# Nanobody substitutions against a thioredoxin family protein

The target is a thioredoxin family protein from Actinomycetes.

Target sequence: MTRQRRQIILLTQADCALCDHAKRVLVRVAADHPLAVEEIGLDTPAGRDLAVRHGVLFAPGVLLDGTPFGYGRLSEKKLRKALTRHAPPRTHE

Starting nanobody, numbered sequentially along the chain: DVQLQESGGGLVQAGGSLRLSCAASGSISSLFMVGWWRQAPGKEREFVARILLGKYPKLADSVKGRFTISIDSAENTLALQMNRLKPEDTAVYYCFAGDGRQYWGQGTQVTVSS

All structures and binding effects here are model predictions, and none is an experimental measurement.

Mutant 1. The first substitution is L to I at position 53, in the nanobody's CDR2, where the leucine rests against D49, L50 and R53 of a target helix. The result is a large predicted loss. No reliable bound arrangement emerges. Isoleucine is just as hydrophobic but branches closer to the backbone, so shape probably matters here.

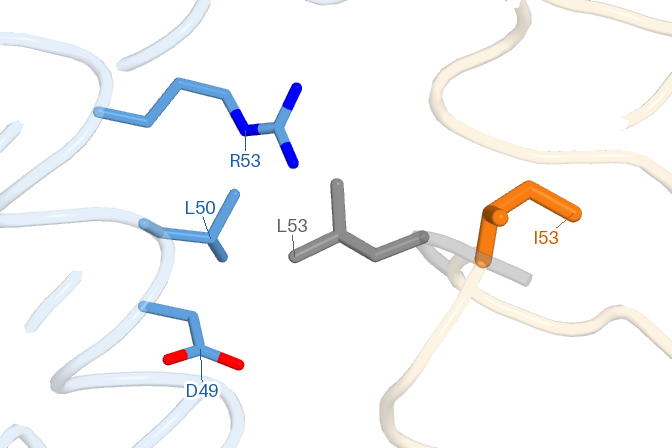
L to I at position 53, overlaid on the earlier pose beside D49, L50 and R53, with the old side chain gray, the new one orange and target residues blue. Here and below, any dashes link polar atoms that lie close in one sampled model; the text goes by what most predictions agree on, which may be fewer bonds.

Mutant 2. This combines Y to M at position 56 in CDR2 with Q to Y at position 102 in CDR3. Y56 lies against the target's P45 and A46 and hydrogen bonds to D49, while Q102 hydrogen bonds to the target's D65 and R5 backbone. Predicted binding is sharply reduced, with no dependable pose. Both substitutions disturb hydrogen-bonding groups, and either could be responsible.

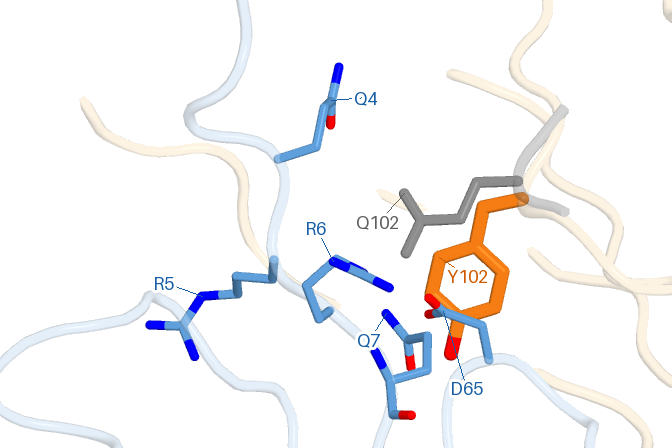
Q to Y at position 102, overlaid on the earlier pose near target residues Q4 to Q7 and D65.

Mutant 3. Next come K to Y at position 58 and Q to E at position 102. K58, in CDR2, only grazes the target's E38, whereas Q102 bonds to D65 and the R5 backbone. The pair ranks far lower than the running best, still the starting design, and its placement is uncertain. Losing a positive charge near E38 could hurt, as could adding a negative one near D65.

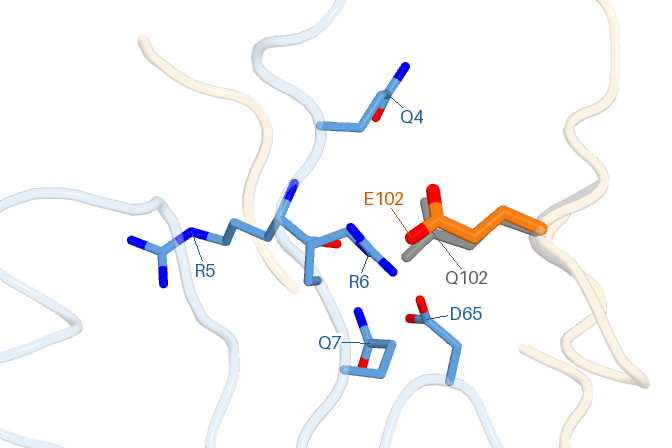
Q to E at position 102, overlaid on the earlier pose with the target's R5, D65 and nearby residues.

Mutant 4. L to V at position 52 shortens a CDR2 side chain that touches I9, on a target strand. Predicted binding is reduced. The model cannot place this mutant with confidence, perhaps because valine fills the hydrophobic space beside I9 less well.

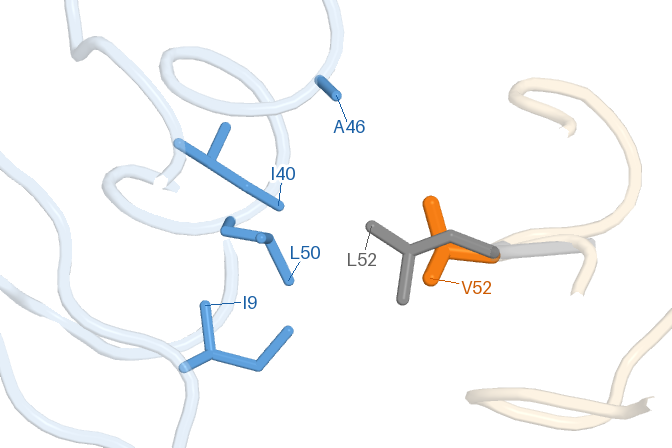
L to V at position 52, overlaid on the earlier pose among the target's I9, I40, A46 and L50.

Mutant 5. Two CDR2 residues change, R to Y at position 50 and L to D at position 53. The arginine forms a salt bridge with the target's E38, and the leucine sits on the helix at D49, L50 and R53. A large predicted loss follows, without a trustworthy complex. Tyrosine cannot keep the salt bridge, and aspartate would bring negative charge near D49, but their effects cannot be separated.

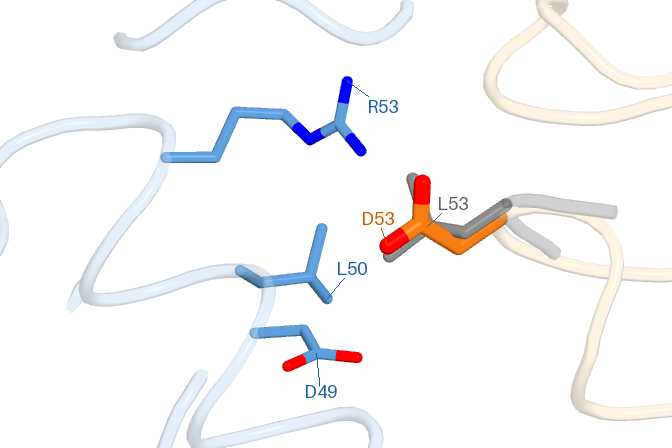
L to D at position 53, overlaid on the earlier pose next to the target's D49, L50 and R53.

Mutant 6. L to R at position 53 is paired with Y to N at position 56. Between them, the old residues cover the target helix from P45 to R53. This mutant ranks much lower and finds no convincing pose. Trading two large, mostly nonpolar side chains for strongly polar ones plausibly weakens the grip on the helix.

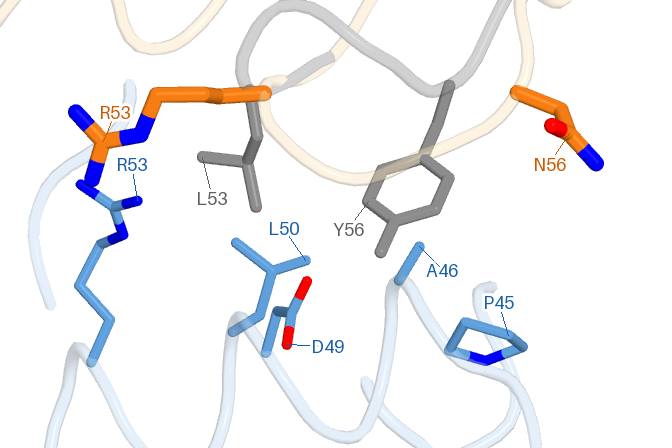
L to R at position 53 and Y to N at position 56, overlaid on the earlier pose along the target's P45, A46, D49, L50 and R53.

Mutant 7. Y to W at position 56 replaces the ring that covers the target's P45 and A46 and hydrogen bonds to D49. Predicted binding is improved, making this the running best. Tryptophan preserves those interactions and also leans against D49. Its broader ring probably covers more of the helix, while its indole NH offers a hydrogen bond donor in place of the hydroxyl.

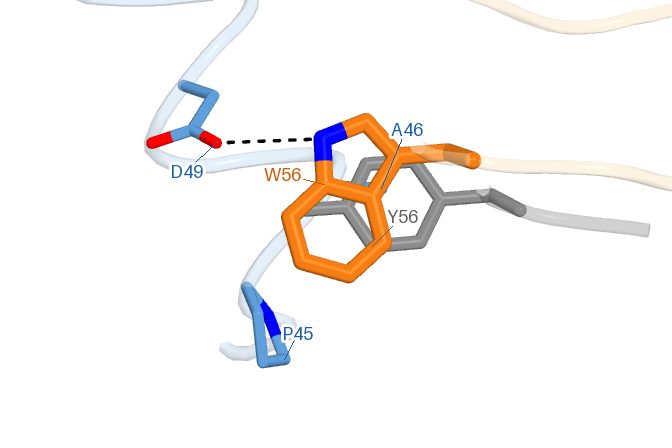
Y to W at position 56, with the target's P45, A46 and D49.

Mutant 8. With W56 carried forward, Q to E at position 102 is tested alone. In the running best, the glutamine touches and hydrogen bonds to D65 in a target loop. The predicted loss is large, and no clear binding mode remains. Glutamate has nearly the same shape, so the likely cause is replacing a hydrogen bond donor with a charge that repels D65.

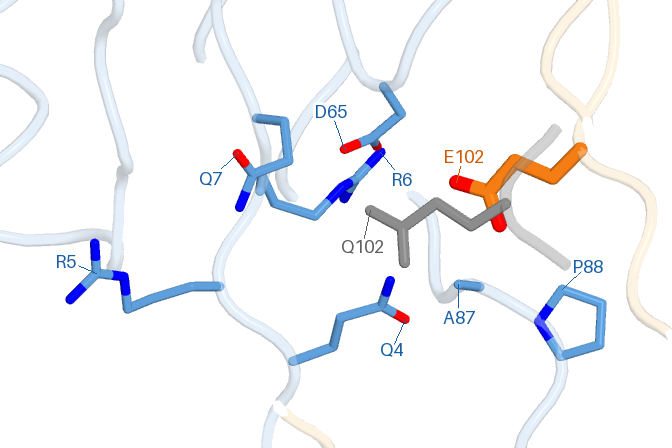
Q to E at position 102, near the target's Q4 to Q7, D65, A87 and P88.

Mutant 9. This mutant carries L to I at position 52 and G to S at position 100. L52 contacts the target's I9, and the backbone of G100, in CDR3, hydrogen bonds to the target's T67. It ranks lower than the running best. I52 reaches the target's L50 as well as I9, but the pose shifts and S100 only brushes T67. The nanobody's F32 leaves G66 and Q102 loses its bond to D65. New contacts from its M33, E44 and F96 apparently do not compensate, and either substitution could drive the shift.

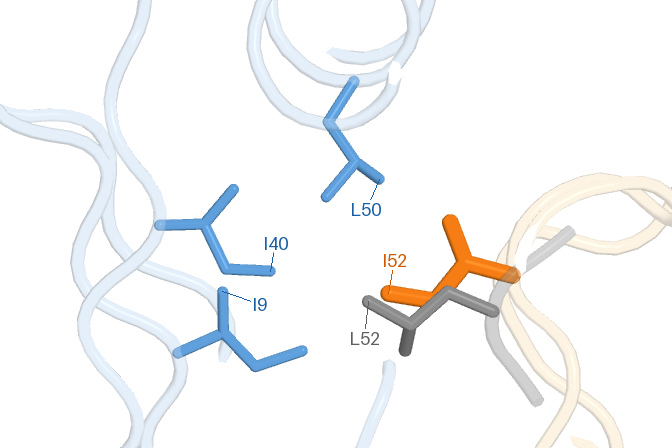
L to I at position 52, beside the target's I9, I40 and L50.

Mutant 10. L to F at position 53 puts an aromatic ring where leucine meets the target's D49, L50 and R53. Predicted binding is greatly reduced. With no credible pose to inspect, the reason is uncertain, though extra hydrophobic bulk alone does not seem to suit this spot.

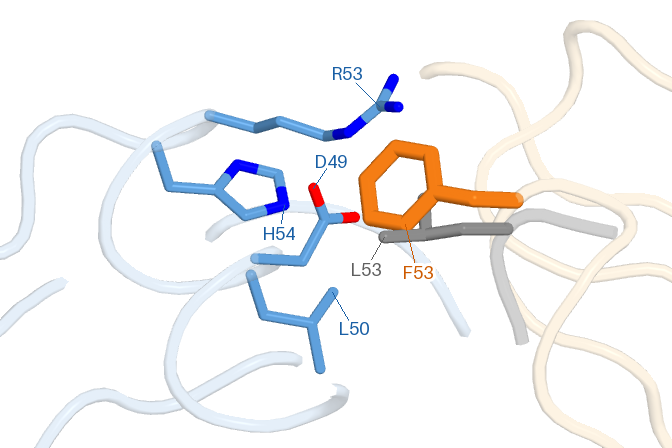
L to F at position 53, with the target's D49, L50, R53 and H54.

Mutant 11. W to M at position 56 comes with K to N at position 58. The tryptophan engages the target's P45, A46 and D49, and in the running best the lysine forms a salt bridge with E38. Together they give a large predicted loss and no settled pose. Methionine lacks the ring and its donor, and asparagine lacks the charge, so both may contribute.

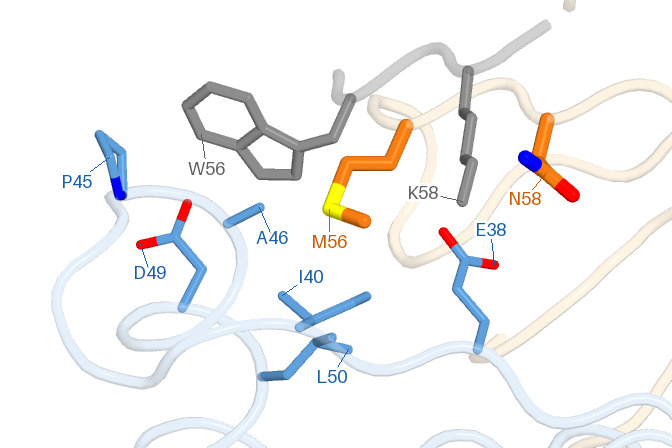
W to M at position 56 and K to N at position 58, near the target's E38, I40, P45, A46, D49 and L50.

Mutant 12. The substitutions are L to Y at position 53 and K to R at position 58, replacing the leucine on the target's D49, L50 and R53 and the lysine paired with E38. The outcome is a predicted gain, and both join the running best. Y53 stays against L50 and R53 and hydrogen bonds to the target's H54, which phenylalanine's bare ring could not do. R58 keeps the salt bridge and also lies against E38. These additions seem to outweigh the nanobody's K55 now sitting near the like-charged R53 and its W37 leaving Q7, though neither substitution can be credited alone.

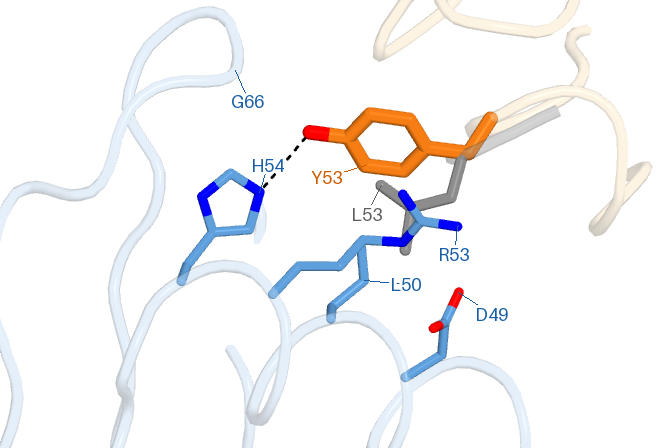
L to Y at position 53, among the target's D49, L50, R53, H54 and G66.

Mutant 13. W to L at position 56 changes only the residue that spans the target's P45, A46 and D49. The mutant ranks far lower, with no reliable docking. Leucine is hydrophobic but offers neither a broad flat face nor a donor for D49, features that tyrosine and tryptophan share and the site probably needs.

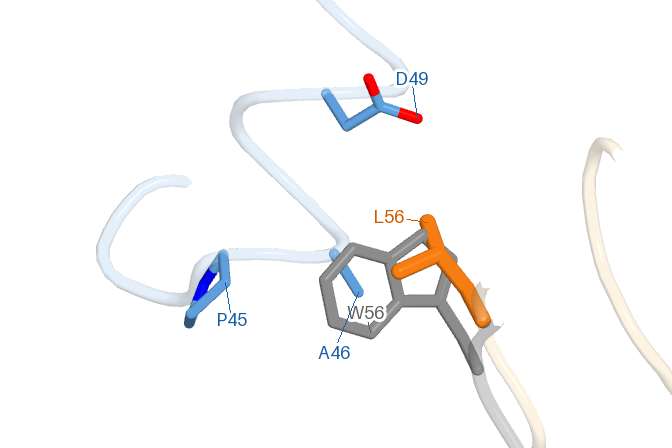
W to L at position 56, facing the target's P45, A46 and D49.

Mutant 14. Y to R at position 53 replaces the ring that contacts the target's L50 and R53 and bonds to H54. Predicted binding is steeply reduced, and the complex is left poorly defined. Arginine can donate hydrogen bonds, but its positive charge would sit near the target's R53, a likely source of repulsion.

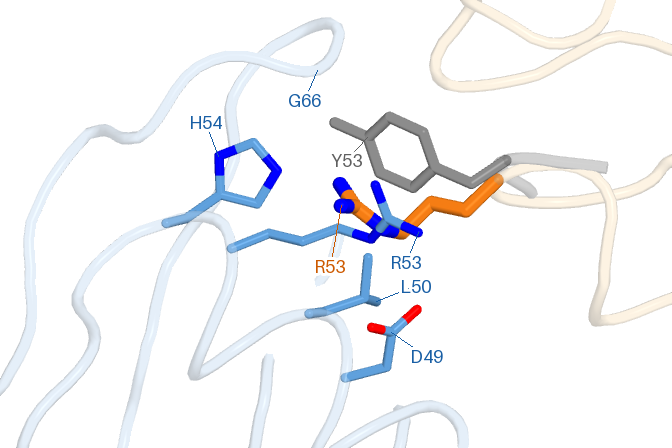
Y to R at position 53, overlaid on the earlier pose near the target's D49, L50, R53, H54 and G66.

Mutant 15. Y to M at position 53 exchanges the same tyrosine, with its bond to the target's H54, for a flexible nonpolar chain. There is a large predicted loss. M53 touches D49, L50 and R53, much as leucine did. The nanobody's F32 gains contact with L50 and H54, G100 bonds to T67, and K55 no longer crowds R53. The missing ring and H54 bond may matter most, but the contacts do not fully explain so large a drop.

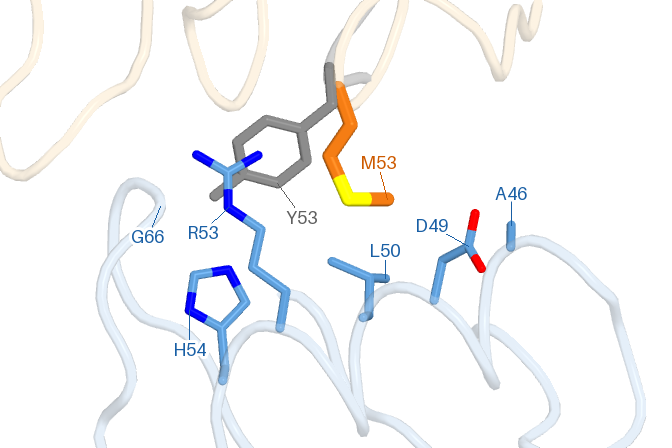
Y to M at position 53, with the target's A46, D49, L50, R53, H54 and G66.

Mutant 16. F to Y at position 96 adds a hydroxyl to a CDR3 ring that rests on Q7 of a target strand. Predicted binding is improved, and the substitution is kept. Y96 makes only glancing contact with Q7, so its contacts do not account for the gain.

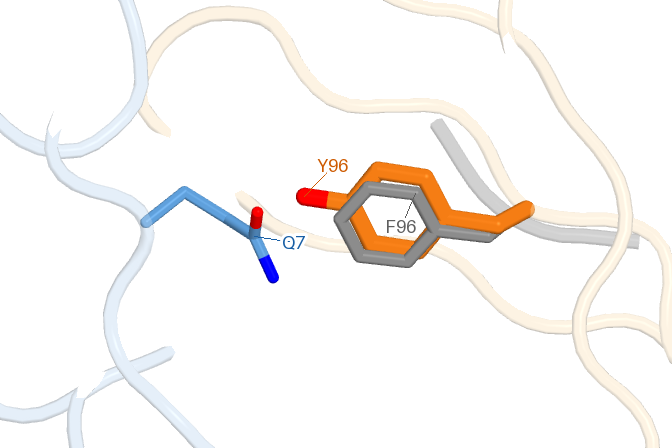
F to Y at position 96, next to the target's Q7.

Mutant 16 is the best design overall, carrying Y53, W56, R58 and Y96. It ranks far higher than the start, although its predicted interface is only moderately certain.

Final sequence: DVQLQESGGGLVQAGGSLRLSCAASGSISSLFMVGWWRQAPGKEREFVARILYGKWPRLADSVKGRFTISIDSAENTLALQMNRLKPEDTAVYYCYAGDGRQYWGQGTQVTVSS

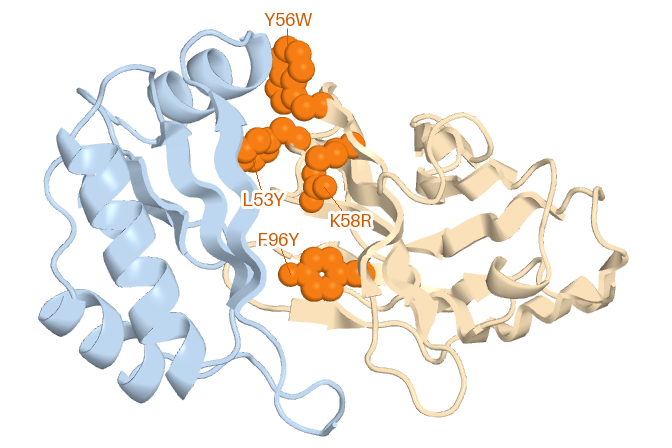
The final complex, with the target pale blue, the nanobody pale orange and the side chains that differ from the start as orange spheres.

For this target, the predictions favor large aromatics with hydrogen bond donors along the helix: tryptophan at nanobody position 56, over P45, A46 and D49, and tyrosine at 53, against L50 and R53 and bonded to H54. They also favor positive charge around the target's E38, supplied by the nanobody's R50 and R58, and a neutral donor, glutamine at 102, beside D65. Leucine is preferred at 52 and tyrosine at 96, the latter for unclear reasons.

The nanobody's F32 against I9 and L63, its E44 paired with R5, its W104 against Q4 and T91, and its G100 backbone bond to D65 also support the modelled interface, though none was varied alone. The predictions argue against negative charge at 102, leucine at 56, valine at 52, and arginine, isoleucine, methionine or phenylalanine at 53.